# Design review: a minibinder for ribosome hibernation promoting factor

The target is ribosome hibernation promoting factor from Gammaproteobacteria.

Target sequence: MNINISGQNIEVTDALRELTMTKFEKITRHFDHITNVHVIFNAKKMEHTVEATLHVPGEEIFAKATEDDMYKALDEMINKLDRQVRKYKSKVTDHHRGEASHFGEASE

Starting minibinder sequence: QEYLNLSFRELAERVLYALERRDYGEVRRLFRAIYRQAKRQGEDRLARLMKAVLRLVNSPNPEKYYDEMVATAEFIREAYQ

This is the structural model for those sequences.
């Protein structure tokens, strides 16, 4: 899995980069179909936006959050992304098995 | 050495306490303790994060990176045992 992180009007320190990568590991730990991740940090006045695009088989998963704090924006984007990854994973599992339960993944 | 029996979460709590007091010497010591424990436990991603944040606390002006150090400690507190 390749993670590309860039910033617009903000310095992406090694610490911010590693924090972002560590947060992504938590949502991708048990899902190995992700080939590329692109993360963009944008700071504009009092608005901080973080967006990510995940490349998975058959589609791209996109999440974006804007907050008055970059780390809050990162957390919110990660939460949205986690929900979409779980939804994608459930969809792929249901398609292959036809009767697969989503209970274990949704209730975590 | 005095941190050997503390969990990652307990160490992160102490980082947050030290940050509130701007005690960057203690913050540095605590991040090093988290780093060493992460290495011992095979938490490679956490160890890399600690190396990166140690560069911030070791900078000429660690106050510049206060928010990043807080966010890192908060994440560790929630993400690790």
């Amino acid at each position: 899995m390749n993670i590309n992180i860039s910033g617009q009007n903000i310095e992406v320190t090694d610490a911010l980069r590693e924090l972002t990568m560590t947060k992504f590991e938590k949502i991708t730990r048990h899902f190995d179909h992700i080939t590329n991740v692109h993360v963009i940090f944008n700071a504009k006045k009092m608005e901080h936006t973080v967006e990510a695009t995940l490349h998975v088989p058959g589609e791209e998963i996109f999440a974006k959050a804007t907050e008055d704090d970059m780390y809050k924006a990162l957390d919110e984007m990660i939460n949205k992304l986690d929900r979409q990854v779980r939804k994608y994973k459930s969809k792929v599992t249901d398609h292959h098995r036809g009767e697969a339960s989503h209970f274990g993944e949704a209730s975590e | 050495q005095e941190y050997l029996n503390l969990s990652f979460r307990e160490l992160a709590e102490r980082v947050l306490y030290a940050l509130e007091r701007r005690d960057y010497g203690e913050v540095r010591r605590l991040f090093r303790a988290i780093y060493r424990q992460a290495k011992r436990q095979g938490e490679d991603r956490l160890a890399r994060l600690m190396k990166a944040v140690l560069r911030l606390v070791n900078s000429p002006n660690p106050e510049k990176y206060y928010d990043e150090m807080v966010a890192t400690a908060e994440f560790i507190r929630e993400a690790y045992q």

All structures and binding outcomes here are computed predictions, not measurements.

## 1. Arg55→Gln/Glu68→Lys

The binder substitutions Arg55→Gln/Glu68→Lys are predicted to impair binding, so the starting design remains the running best. In that design, Arg55 on helix 3 forms a salt bridge with target Asp14, while Glu68 on helix 4 hydrogen-bonds to target Thr13 and Tyr71 and rests against the tyrosine. The candidate cannot be placed reliably on the target. Lysine cannot accept hydrogen bonds as glutamate does, a plausible cause, but the two substitutions are not separated here.

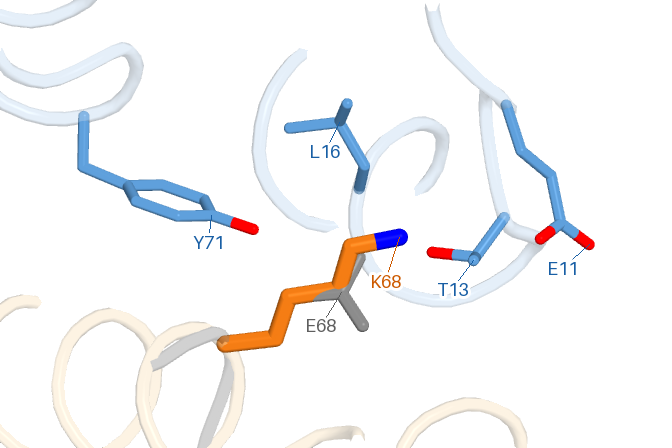
Glu68→Lys overlaid on the earlier design's pose, with the old side chain gray, the new one orange, and target Glu11, Thr13, Leu16 and Tyr71 blue. Throughout, dashed lines are the polar contacts of just the one model drawn; the discussion ignores those that don't recur across predictions.

## 2. Asp67→Trp

Asp67→Trp underperforms in silico and is dropped. The aspartate, on binder helix 4, only grazes target Tyr71. A large aromatic ring could in principle extend that contact, but no dependable binding arrangement emerges, so the contacts do not explain the loss.

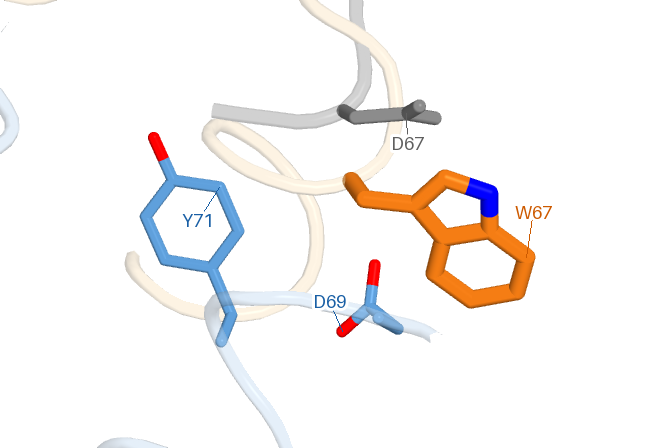
Asp67→Trp beside target Asp69 and Tyr71.

## 3. Phe75→Asp

Phe75→Asp is computed to be unfavorable. From binder helix 4, the phenylalanine lies against target Leu19, Thr22, Lys23 and Lys26; with aspartate, the binder's position becomes uncertain. Although the lysines might attract an acid, a short charged group probably covers the leucine and the lysines' hydrocarbon stems poorly. Phe75 stays.

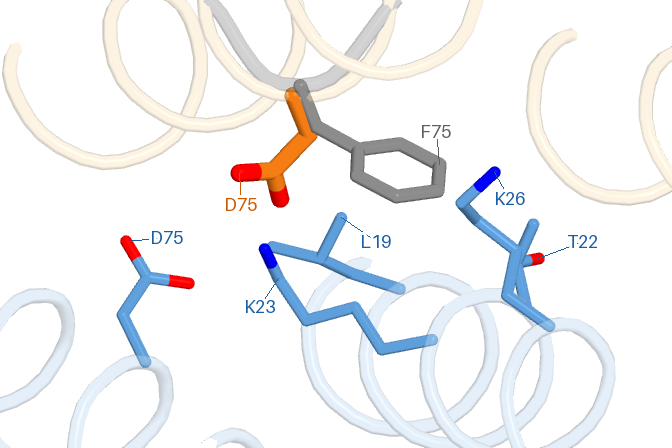
Phe75→Asp superimposed on the earlier design's pose, with target Leu19, Thr22, Lys23, Lys26 and Asp75.

## 4. Leu56→Val/Ala71→Leu

The candidate carrying Leu56→Val/Ala71→Leu underperforms the running best in silico and is set aside. Binder Leu56 on helix 3 ordinarily meets target Ala15, and binder Ala71 on helix 4 sits against target Tyr71. The altered binder has no trustworthy placement. Valine may fall short of its partner, or leucine may crowd the tyrosine.

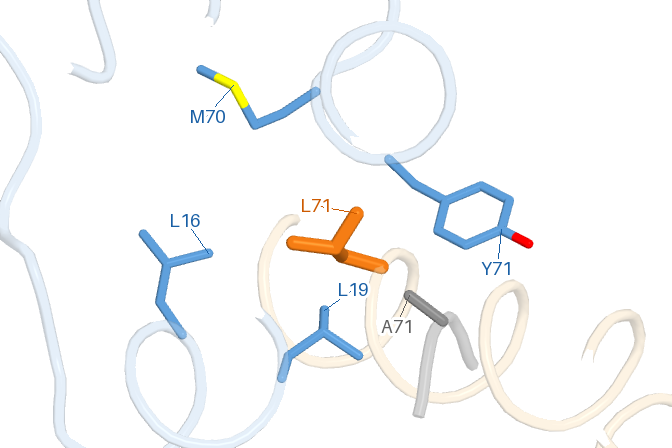
Ala71→Leu among target Leu16, Leu19, Met70 and Tyr71.

## 5. Leu49→Asn

Leu49→Asn is predicted to impair binding and is not kept. The leucine projects from binder helix 3 onto target Glu18 and Leu19, whereas the asparagine version yields no convincing complex. A polar amide is probably a poor replacement for hydrophobic contact with the target's leucine.

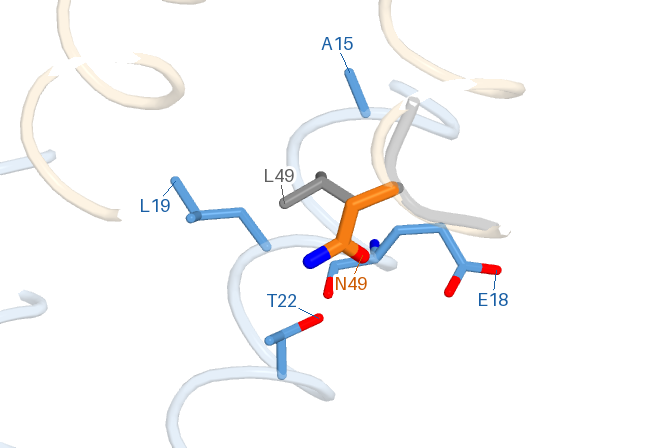
Leu49→Asn laid over the earlier design's pose, near target Ala15, Glu18, Leu19 and Thr22.

## 6. Arg45→His

Arg45→His is computed to be roughly neutral, leaving the running best unchanged. On binder helix 3, arginine forms a salt bridge with target Glu18 and stretches across target Met21, Thr22 and Glu25. Histidine retains only the packing against Thr22 and Glu25, which suggests that the salt bridge brings little net benefit.

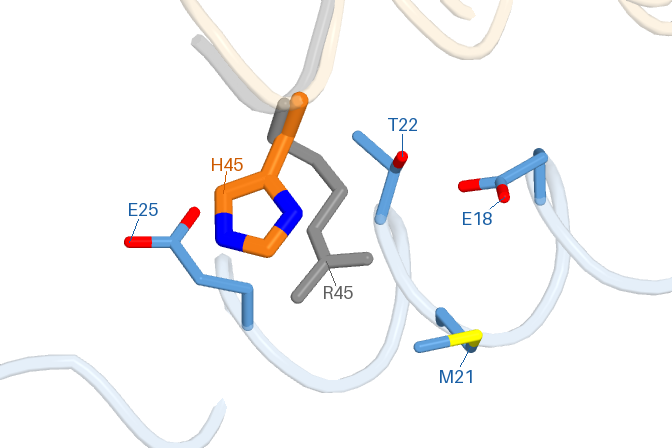
Arg45→His facing target Glu18, Met21, Thr22 and Glu25.

## 7. Arg45→Ser

Arg45→Ser is predicted to improve binding, and this candidate becomes the running best. Serine gives up arginine's salt bridge and packing for a hydrogen bond to target Glu25. Since histidine's packing brings no gain, the position seems to reward a compact hydrogen-bonding group more than bulk, perhaps because a short side chain loses little freedom on binding.

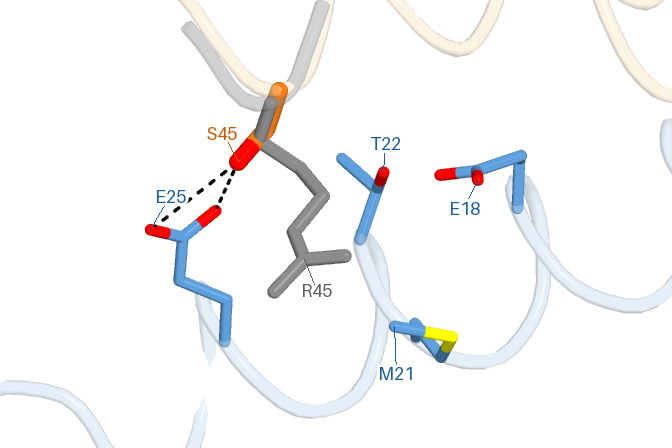
Arg45→Ser with target Glu18, Met21, Thr22 and Glu25.

## 8. Asp67→Arg/Phe75→His

Asp67→Arg/Phe75→His outperforms the running best by a wide margin in silico, and both helix 4 substitutions are carried forward. In the preceding design, binder Asp67 lies near target Asp69, placing like charges together. Arginine makes a salt bridge there instead and also leans on target Tyr71.

Binder His75 keeps phenylalanine's packing against target Leu19, Thr22 and Lys23, loses the contact with Lys26, and adds a hydrogen bond to Lys23. Elsewhere, binder Arg48 comes to rest on target Glu18. Turning repulsion into attraction and giving the ring a polar atom are both plausible contributors, but their shares are unknown.

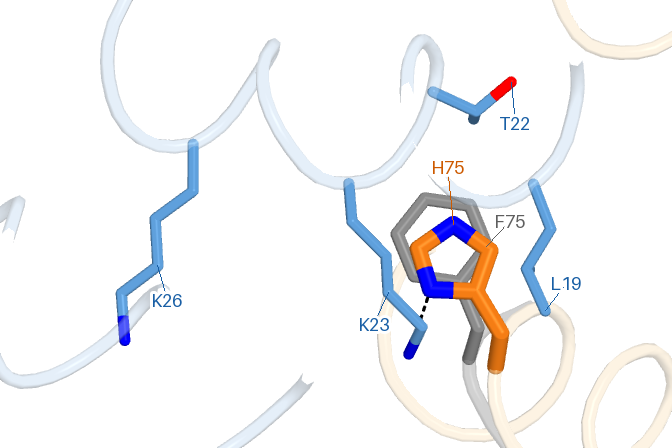
Phe75→His alongside target Leu19, Thr22, Lys23 and Lys26.

## 9. Lys51→Arg/Arg55→Ala/Tyr66→His/Thr72→Val

Together, Lys51→Arg/Arg55→Ala/Tyr66→His/Thr72→Val are computed to be favorable, and all enter the running best. On binder helix 4, Thr72 only brushes target Leu19, while the similarly sized but nonpolar valine packs against it. Binder Glu68 also regains a hydrogen bond to target Tyr71.

Binder positions 51 and 66 make no persistent target contact before or after. Ala55 surrenders the salt bridge to target Asp14, which is therefore dispensable in this combination. Better hydrophobic packing at position 72 is a reasonable explanation for the gain, though no candidate isolates it.

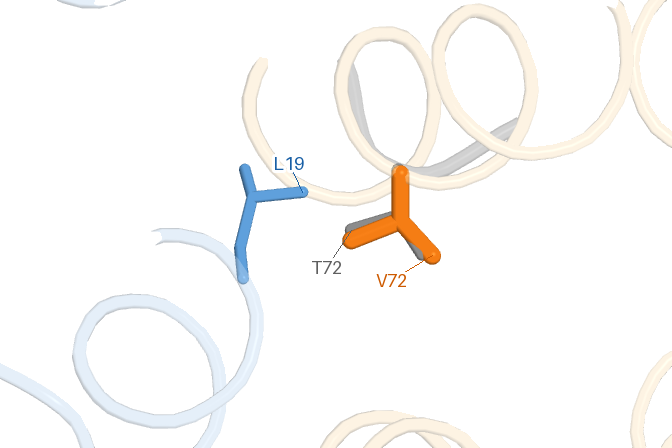
Thr72→Val next to target Leu19.

## 10. Asp44→Thr/Ser45→Arg/Glu68→Pro/His75→Leu

Asp44→Thr/Ser45→Arg/Glu68→Pro/His75→Leu is predicted to impair binding severely and is discarded. No reliable complex is obtained. Binder Asp44 has no lasting target contact to lose, but Ser45 hydrogen-bonds to target Glu25, His75 to target Lys23, and Glu68 to target Thr13, Tyr71 and the backbone of Leu16. Proline and leucine side chains cannot make such bonds, and proline may also distort helix 4. The damage cannot be assigned to one substitution.

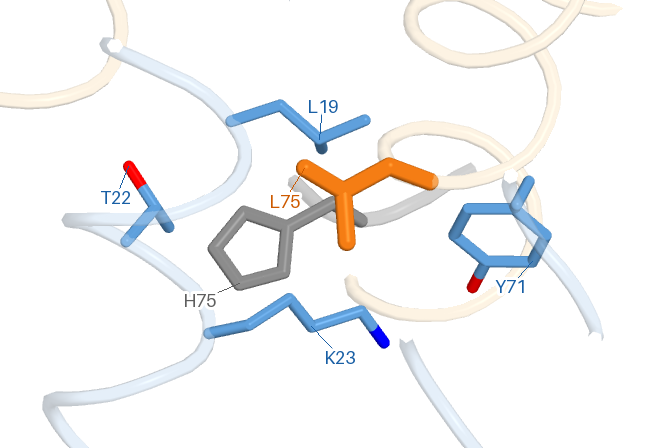
His75→Leu with target Leu19, Thr22, Lys23 and Tyr71.

## 11. Ala33→Gly/Gln41→Asn

With Ala33→Gly/Gln41→Asn, predicted binding is essentially unchanged, and the running best stands. Both positions lie on binder helix 2, and neither the old nor the new residues engage the target consistently, which fits the neutral result.

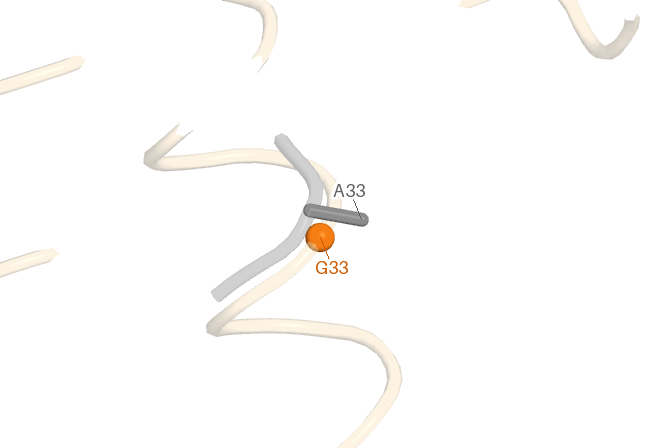
Ala33→Gly, with no target residue near enough to be drawn.

## 12. Arg48→Tyr/Ala52→Gly/Lys64→Phe/Ala71→Ser

Arg48→Tyr/Ala52→Gly/Lys64→Phe/Ala71→Ser is computed to be strongly unfavorable and is not adopted. In the running best, Arg48 packs against target Glu18 and forms a salt bridge with it, Ala52 nestles against target Asp14 and Ala15, and Ala71 meets target Tyr71. Binder Lys64 scarcely reaches target Glu11.

The candidate's binding geometry is unresolved. Loss of the charge pair, a helix loosened by glycine, and a polar serine at a packing site could each contribute.

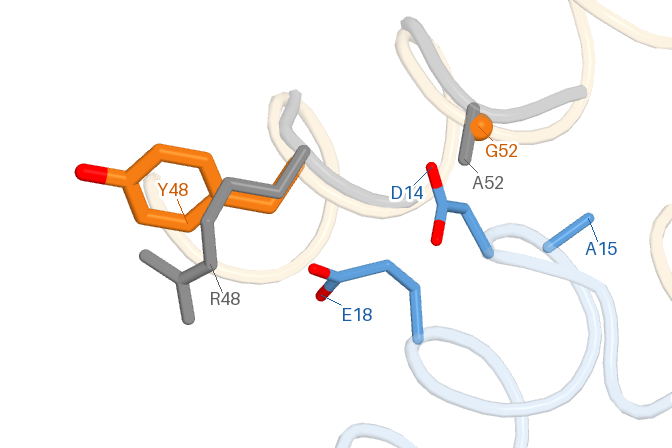
Arg48→Tyr/Ala52→Gly mapped onto the earlier design's pose, with target Asp14, Ala15 and Glu18.

## 13. Ser45→Met/Ala52→Thr

Ser45→Met/Ala52→Thr underperforms in silico, so neither helix 3 substitution is retained. Methionine replaces serine's hydrogen bond with packing against target Thr22 and Glu25, much like the earlier histidine. Threonine touches target Asp14 and Ala15 as alanine does, while binder Glu68 loses its hydrogen bond to target Tyr71. The missing hydrogen bonds may explain the decline, with added bulk possibly shifting the fit.

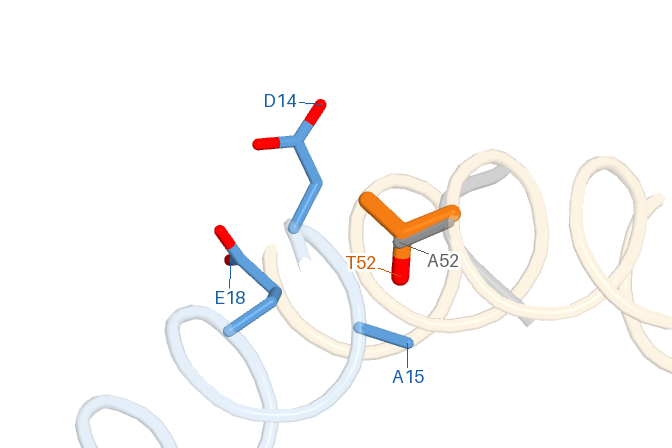
Ala52→Thr opposite target Asp14, Ala15 and Glu18.

## 14. Ala52→Asn/Lys64→Arg

The pair Ala52→Asn/Lys64→Arg is predicted to impair binding and is left behind. Asparagine preserves the packing against target Asp14 and Ala15 and even adds a hydrogen bond to the Asp14 backbone. On binder helix 4, Arg64 loses only lysine's marginal contact with target Glu11. These contacts do not readily explain the result. Every candidate that replaces Ala52 fares worse, but each also carries other changes.

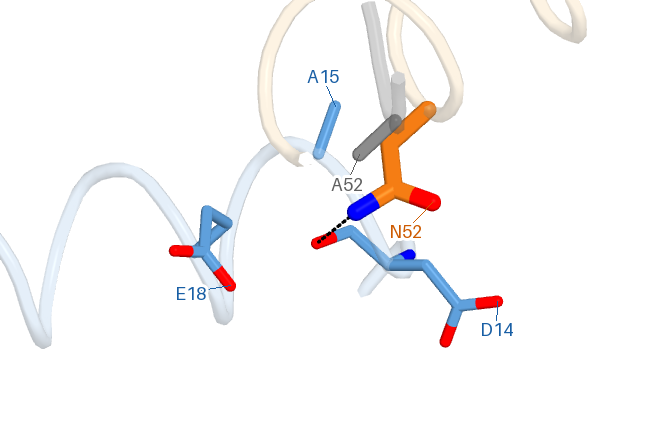
Ala52→Asn near target Asp14, Ala15 and Glu18.

## 15. Leu49→Ile/Val53→Ala

Leu49→Ile/Val53→Ala is computed to be unfavorable, and the running best keeps both helix 3 residues. Isoleucine still meets target Glu18 but contacts Thr22 in place of Leu19, and binder His75 stops packing against target Lys23. Binder position 53 skims target Ala15 with either side chain. Alongside the asparagine result, this suggests that position 49 needs leucine's shape as well as its hydrophobicity, although Val53→Ala may share the blame.

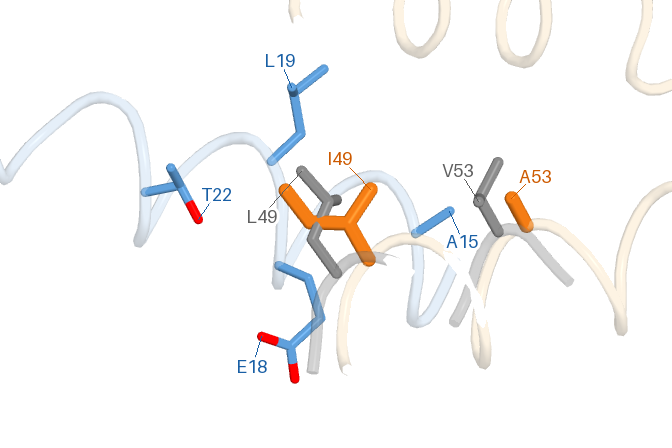
Leu49→Ile/Val53→Ala with target Ala15, Glu18, Leu19 and Thr22.

## 16. Val53→Asp

Val53→Asp underperforms the running best in silico and is rejected. This helix 3 position has only glancing contact with target Ala15 either way, and binder Glu68 gains packing against that alanine, so the contacts offer no clear cause. A charge may be poorly tolerated where valine could support the binder's own fold, or it may be repelled by this acidic stretch of the target.

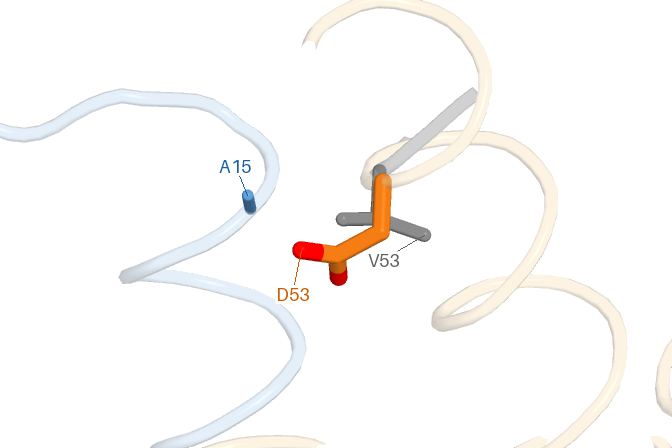
Val53→Asp beside target Ala15.

## The resulting design

Candidate 9 is the best overall, with predicted binding far better than that of the starting design. It carries Arg45→Ser/Lys51→Arg/Arg55→Ala/Tyr66→His/Asp67→Arg/Thr72→Val/Phe75→His, and its interface, formed by helices 3 and 4, is modelled with confidence.

Final sequence: QEYLNLSFRELAERVLYALERRDYGEVRRLFRAIYRQAKRQGEDSLARLMRAVLALVNSPNPEKYHREMVAVAEHIREAYQ

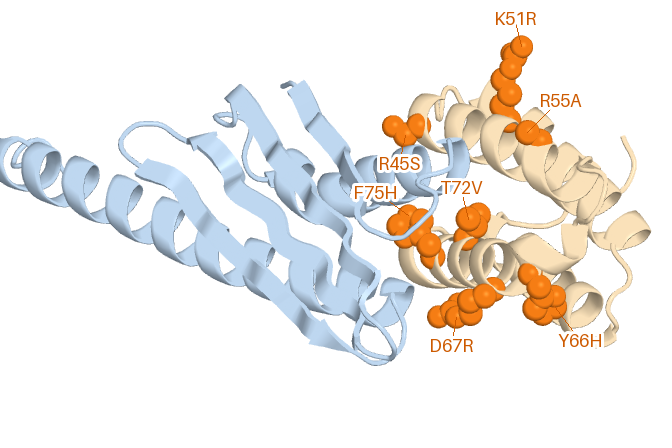
The whole final complex, with the target pale blue, the binder pale orange, and side chains that differ from the start as orange spheres.

## What this target wants from a binder

The predictions favor nonpolar cover for target Leu19, supplied by binder Leu49 and Val72 together with a ring at position 75, where histidine can also hydrogen-bond to target Lys23. Around this patch, the best design keeps Ala52 against target Asp14 and Ala15, Leu56 against target Thr13 and Ala15, and Ala71 against target Tyr71.

They also favor well-matched polar partners. Binder Arg48 and Arg67 pair with target Glu18 and Asp69, respectively, and a small serine at position 45 hydrogen-bonds to target Glu25. Binder Glu68 links target Thr13, Tyr71 and the Leu16 backbone.

Single substitutions argue against asparagine at binder position 49, aspartate at 53 or 75, and tryptophan at 67. With less certainty, combined substitutions argue against replacing Arg48, Ala52, Leu56, Glu68 or Ala71, or leaving an acid opposite target Asp69. Extra contacts alone do not ensure a computed gain, and the best design does without the starting salt bridges from binder positions 45 and 55.